User: The target is a sequence from a Hahella protein annotated as "polyketide synthase modules and related protein": MKLEKEYIVSFILDRASELTKTSREQLIGDTALASIGVDSLYAVLICGRLEDHFGIEIEPILMFEHRTANEVADALLKMAQPV

The starting nanobody is: QVQLQESGGGLVQAGGSLRLSCAASGRTSILRAMGWFRQAPGKEREFVAAIFLSSGKAKYVDSVKGRFTISRDNSKNTVYLEMNSLKPEDTAVYYCGAGSLRVVVITEPERYQYWGQGTQVTVSS

Predicted complex (target, then binder):
């Protein structure tokens, strides 16, 4: 449960692959999640799984404000640090 | 500023129960999570249980699952730890922590900005 960029990105992409049934090998951190079928329902589900896995609480709007797993991870890490 | 006050510790026989309370005062509107951590002599402070104040979702260390329950009372700015089936291994000073970061990893004590003075729990065999 390390809250680090590479783990966050991989976790998001794994869940997106499972939900959309897209080959995981086709997904990278800059893949536009909407383009592979991550809709608002899937975004909420991924958010809930992030919370459970990392022991955090985040608003689902985080998933809507950002296009890619890299962008979500960067935003999340910024919110989890003092200053 | 936030102040935390623990209460409810004491001496209890193995198999017994205690209920800890942690009352928050001051600028409590900034708090996002509260939790219980414990420290036995010669050890680092370890995670026991914590709760997100907005959702009420909780997490527990595996060794206390099924025996301890964390809960909150929003009207009193207070969280509780109900400890059942206590074991000598649960003996420690129990500290209440509160986190104000926008995202709190609730199992990590370094993510908490406010701490109580601690309350001793001693479980005799």

How does it sit?

Advisor: It grips mainly through CDR2 and CDR3. Numbering runs sequentially along each chain, without an antibody scheme. All structures, and all verdicts on whether binding rises, falls or holds, are computed rather than measured.

In CDR2, F52 lies across target G55, I56 and E57, S55 hydrogen-bonds to target E57, and K57 and K59 engage target D52. In CDR3, L101, R102, V103 and V105 cover a largely nonpolar surface including target L3, I56, L76, M79, A80 and P82. Backbone hydrogen bonds tie binder V103 to target M79, and binder I106 to target G55.

User: Is the S54R variant predicted to out-bind the starting design?

Advisor: No, it roughly ties, so the start remains the current lead. This CDR2 serine only grazes target E57, whereas arginine reaches a salt bridge with target E59. Exposed charge pairs often gain little over contact with water, which may apply here.

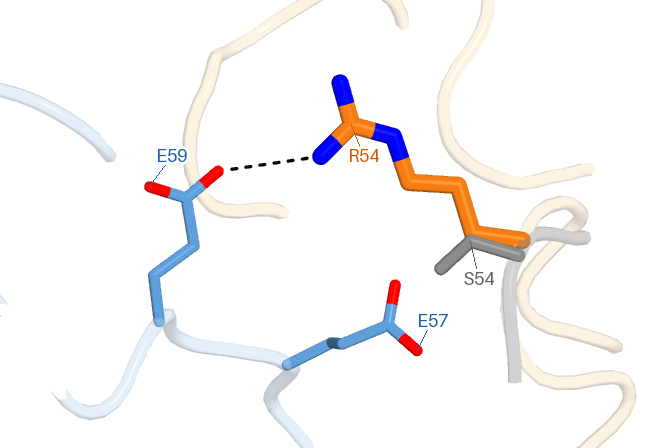
Binder S54R beside target E57 and E59, with the old side chain gray, the new one orange and target residues blue. In every panel, a dashed line is a polar contact in that particular model; the discussion ignores those that don't recur across predictions.

User: Is F52N expected to harm binding?

Advisor: Yes, severely, and no reliable pose emerges. The phenylalanine spreads over target G55, I56 and E57, a flat stretch that small, polar asparagine probably cannot cover.

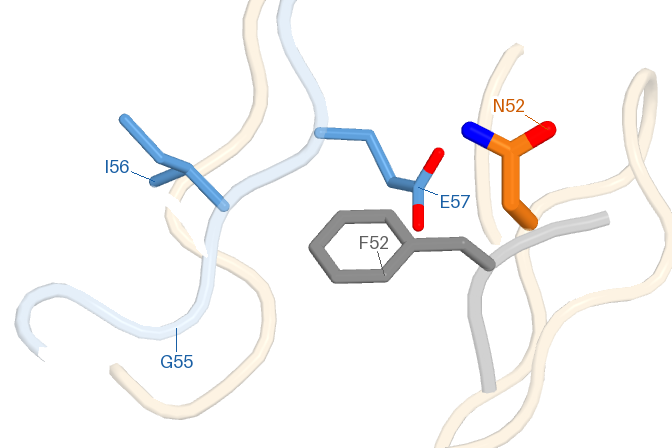
Binder F52N near target G55, I56 and E57.

User: True or false: I106Y barely changes predicted binding.

Advisor: False; it deteriorates sharply, leaving the pose uncertain. This CDR3 residue bonds to target G55 through its backbone, which tyrosine could also do, so the contacts don't explain the loss.

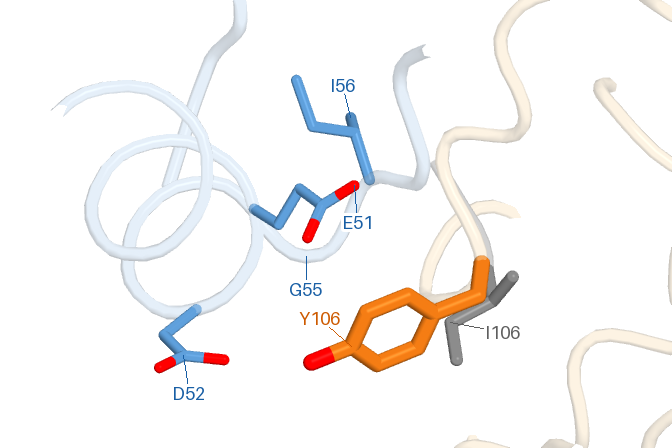
Binder I106Y near target E51, D52, G55 and I56.

User: Does V105N make modelled binding tighter or looser?

Advisor: Much looser, with no dependable placement. The valine nestles against target L3 and I56, whose hydrocarbon side chains offer an amide no hydrogen bonds to repay its lost water.

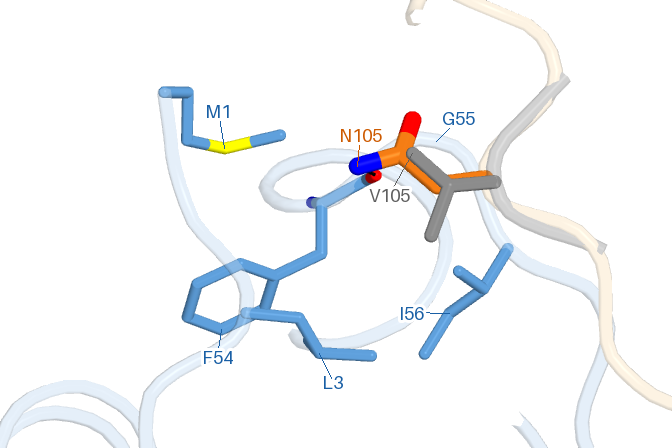
Binder V105N near target M1, L3, F54, G55 and I56.

User: Can F52S, L101S and V103A together beat the current lead in the predictions?

Advisor: No, they fall far short, and the pose is unresolved. The step trims side chains resting on target G55 to E57, on Q81 and P82, and on the patch around M79. Lost nonpolar surface is the likely cause, though the blame cannot be apportioned.

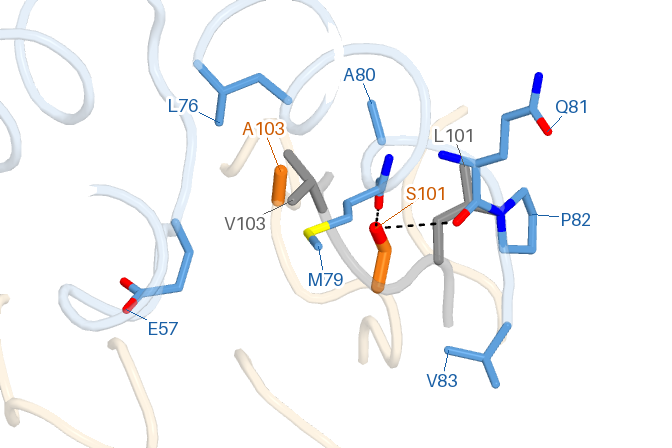
Binder V103A and L101S near target E57, L76 and M79 to V83.

User: Is V103T deleterious to predicted binding?

Advisor: Yes, strongly, with no convincing pose. Threonine has nearly valine's shape but swaps a methyl for a hydroxyl, which suggests that the hollow formed by target I56, L76, M79 and A80 rejects polarity.

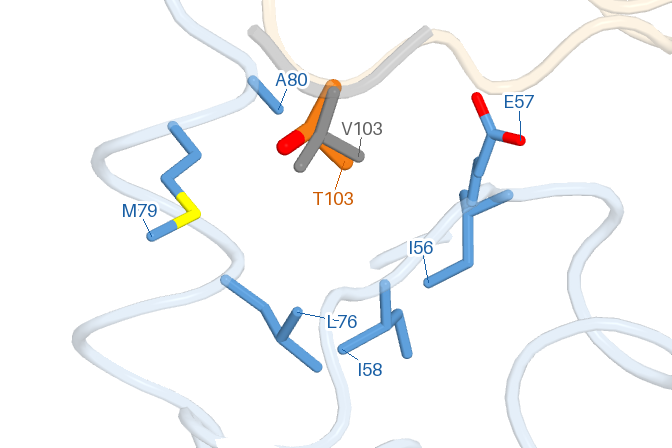
Binder V103T near target I56, E57, I58, L76, M79 and A80.

User: True or false: S54R with R102E leaves computed binding about the same.

Advisor: False; it improves, and this becomes the current lead. Binder E102 still leans on target M79, as the arginine did, and adds a backbone hydrogen bond to it. Binder R54 only brushes target E57 here. Since S54R alone ties, R102E probably supplies the gain, perhaps by seating the loop better.

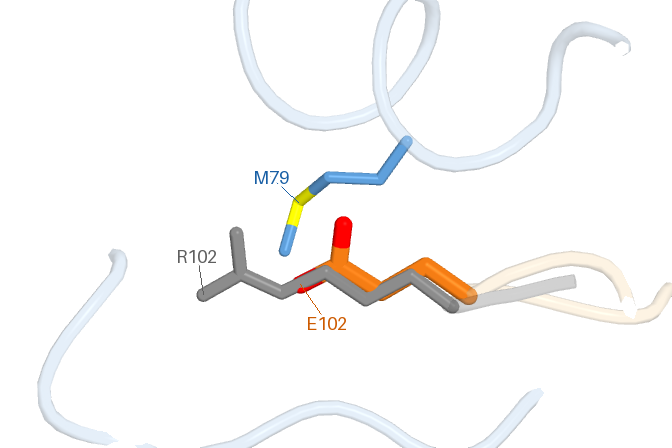
Binder R102E beside target M79.

User: With S55P and L101F, is binding predicted to be tighter or looser?

Advisor: Far looser, and no trustworthy pose remains. Proline removes the serine hydroxyl and backbone NH, either a possible donor to target E57, while phenylalanine may be too bulky where leucine meets target P82. Either substitution could be responsible.

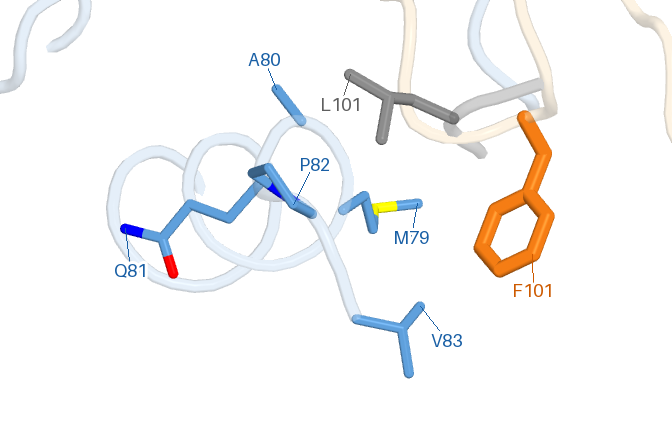
Binder L101F, laid onto the earlier design's pose, near target M79 to V83.

User: Is the R111H variant expected to out-bind the current lead?

Advisor: Yes, and it takes over. The CDR3 arginine hydrogen-bonds to the backbone of target A80, whereas histidine rests against that residue. A compact ring may suit this nonpolar edge, but binder V103 also loses touch with target L76, so the contacts leave the gain partly unexplained.

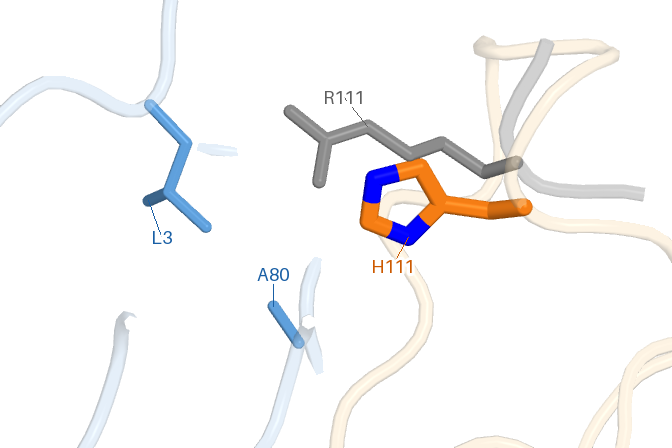
Binder R111H near target L3 and A80.

User: Do R32K, S55G and V103L together hurt modelled binding?

Advisor: No, they help, and all are carried forward. Binder L103 keeps the valine's contacts and regains target L76, plausibly filling the hollow better. Binder G55 holds target E57 through its backbone, while CDR1 position 32 makes no lasting contact before or after. No substitution is isolated, so the credit stays with the set.

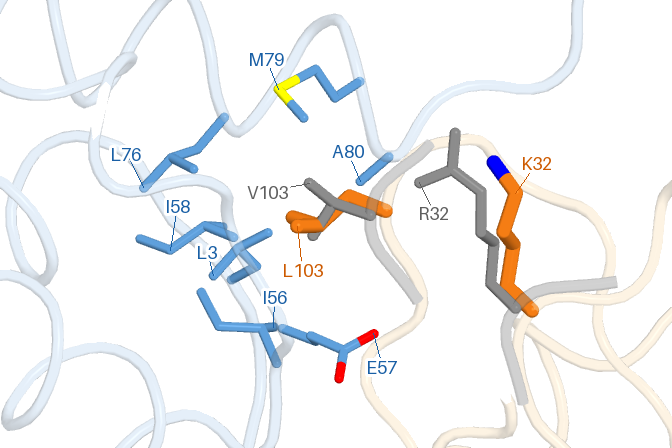
Binder V103L and R32K, with target L3, I56, E57, I58, L76, M79 and A80.

User: True or false: E102Q with L103P has little effect on predicted binding.

Advisor: False; it drops steeply, with no settled pose. Both binder positions make backbone hydrogen bonds to target M79. Proline lacks the backbone NH and leucine's reach, making it the likelier culprit, although E102Q is not tested separately.

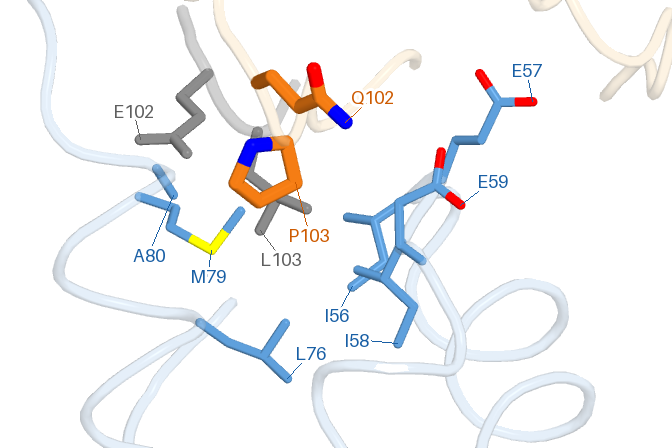
Binder L103P and E102Q near target I56 to E59, L76, M79 and A80.

User: Do F52W and I106Y tighten or loosen computed binding?

Advisor: They loosen it greatly. Tryptophan gains a hydrogen bond to target E57 but gives up phenylalanine's hold on target G55 and I56. Tyrosine keeps isoleucine's contacts with target G55, though it fares badly alone. Binder K57 and K59 gain salt bridges, yet binder G55 and K59 lose their earlier hydrogen bonds. Extra charge pairs apparently cannot rescue a disturbed fit.

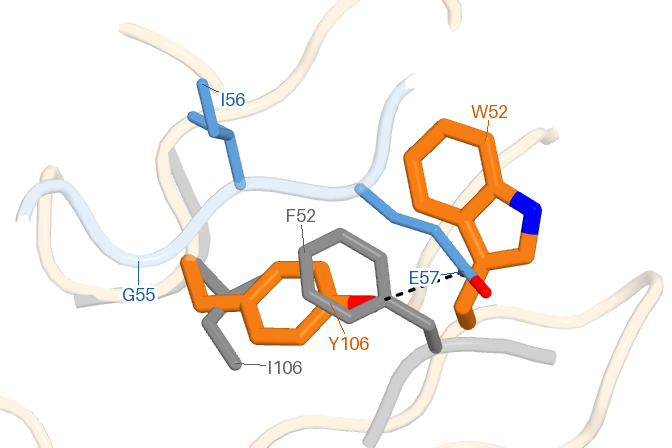
Binder F52W and I106Y near target G55, I56 and E57.

User: Can G55Q, L101I and E102R together out-bind the current lead, as modelled?

Advisor: No, they fall short. Glutamine keeps the backbone bond to target E57 and adds packing there, while isoleucine shifts from target P82 to A80. Arginine loses position 102's backbone bond to target M79, which fits the earlier gain with glutamate without proving it the cause.

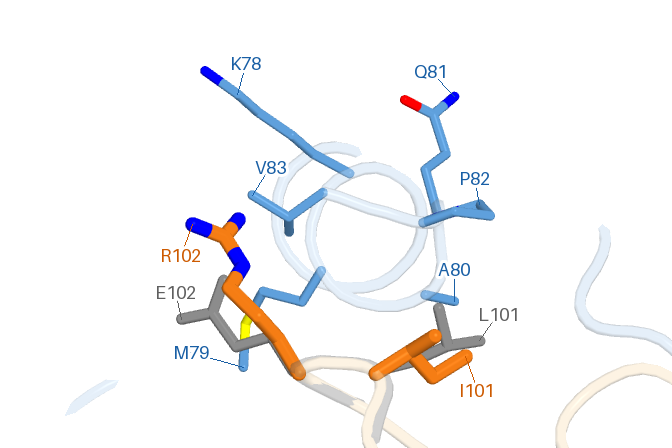
Binder L101I and E102R near target K78 to V83.

User: Is K57Y predicted to be deleterious?

Advisor: Yes, it is. The CDR2 lysine forms a salt bridge with target D52, which tyrosine scarcely reaches. Binder L103 picks up target I58, but that seemingly cannot replace the charge pair.

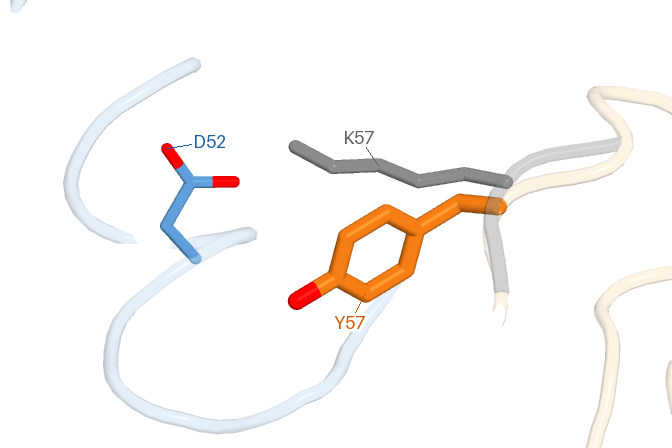
Binder K57Y beside target D52.

User: True or false: L103S leaves expected binding nearly unchanged.

Advisor: False; it worsens drastically, without a credible pose. Serine is too short and polar to replace leucine against target I56, L76, M79 and A80, so the hollow presumably goes unfilled.

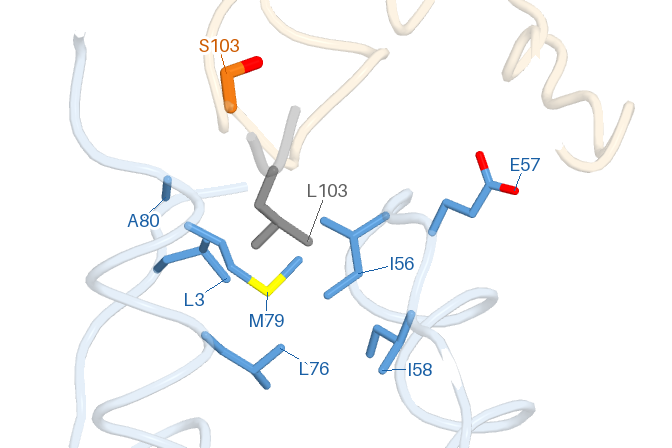
Binder L103S near target L3, I56, E57, I58, L76, M79 and A80.

User: Is the variant with K59E and L101V predicted to bind more tightly or more loosely?

Advisor: Much more loosely. Valine still touches target P82, but glutamate loses lysine's hydrogen bond to the backbone of target D52 and its packing on target G55. A negative charge near that aspartate is the likelier problem, though the substitutions are not separated.

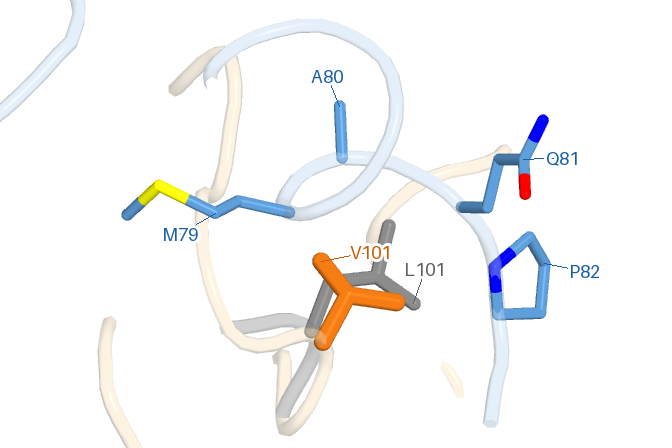
Binder L101V near target M79 to P82.

User: Which design is best overall?

Advisor: The one carrying R32K, S54R, S55G, R102E, V103L and R111H, predicted to bind far better than the start, with a confidently modelled interface: QVQLQESGGGLVQAGGSLRLSCAASGRTSILKAMGWFRQAPGKEREFVAAIFLRGGKAKYVDSVKGRFTISRDNSKNTVYLEMNSLKPEDTAVYYCGAGSLELVVITEPEHYQYWGQGTQVTVSS

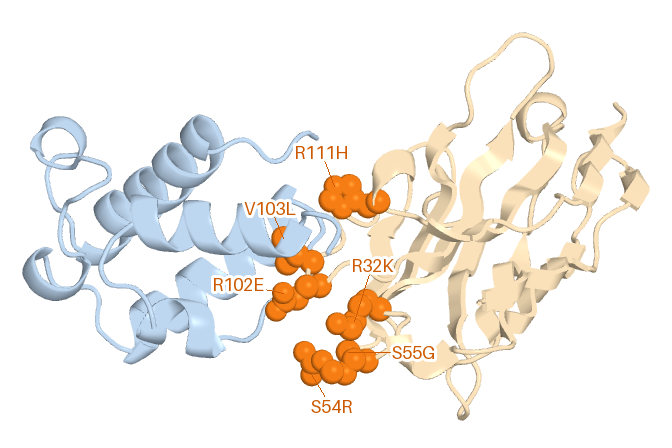
The final complex, with the target pale blue, the binder pale orange and side chains that differ from the start as orange spheres.

User: What does this target want from a binder?

Advisor: The predictions favor a nonpolar core with charged edges. In binder CDR3, that means leucine or valine at 103 in the hollow around target I56, L76 and M79, and valine at 105 against target L3 and I56. The best design also has leucine at 101 on target P82, glutamate at 102, isoleucine at 106 and histidine at 111, with backbone bonds to target M79 and G55.

In binder CDR2, they favor phenylalanine at 52 over target G55 to E57, and lysines at 57 and 59 facing target D52. Position 55 accepts serine or glycine, and the salt bridge from binder R54 to target E59 appears optional.

They disfavor small or polar replacements at binder 52, 103 and 105, tyrosine at 106, and losing either lysine. Prolines at binder 55 and 103 are also suspect, though each appears only alongside another substitution.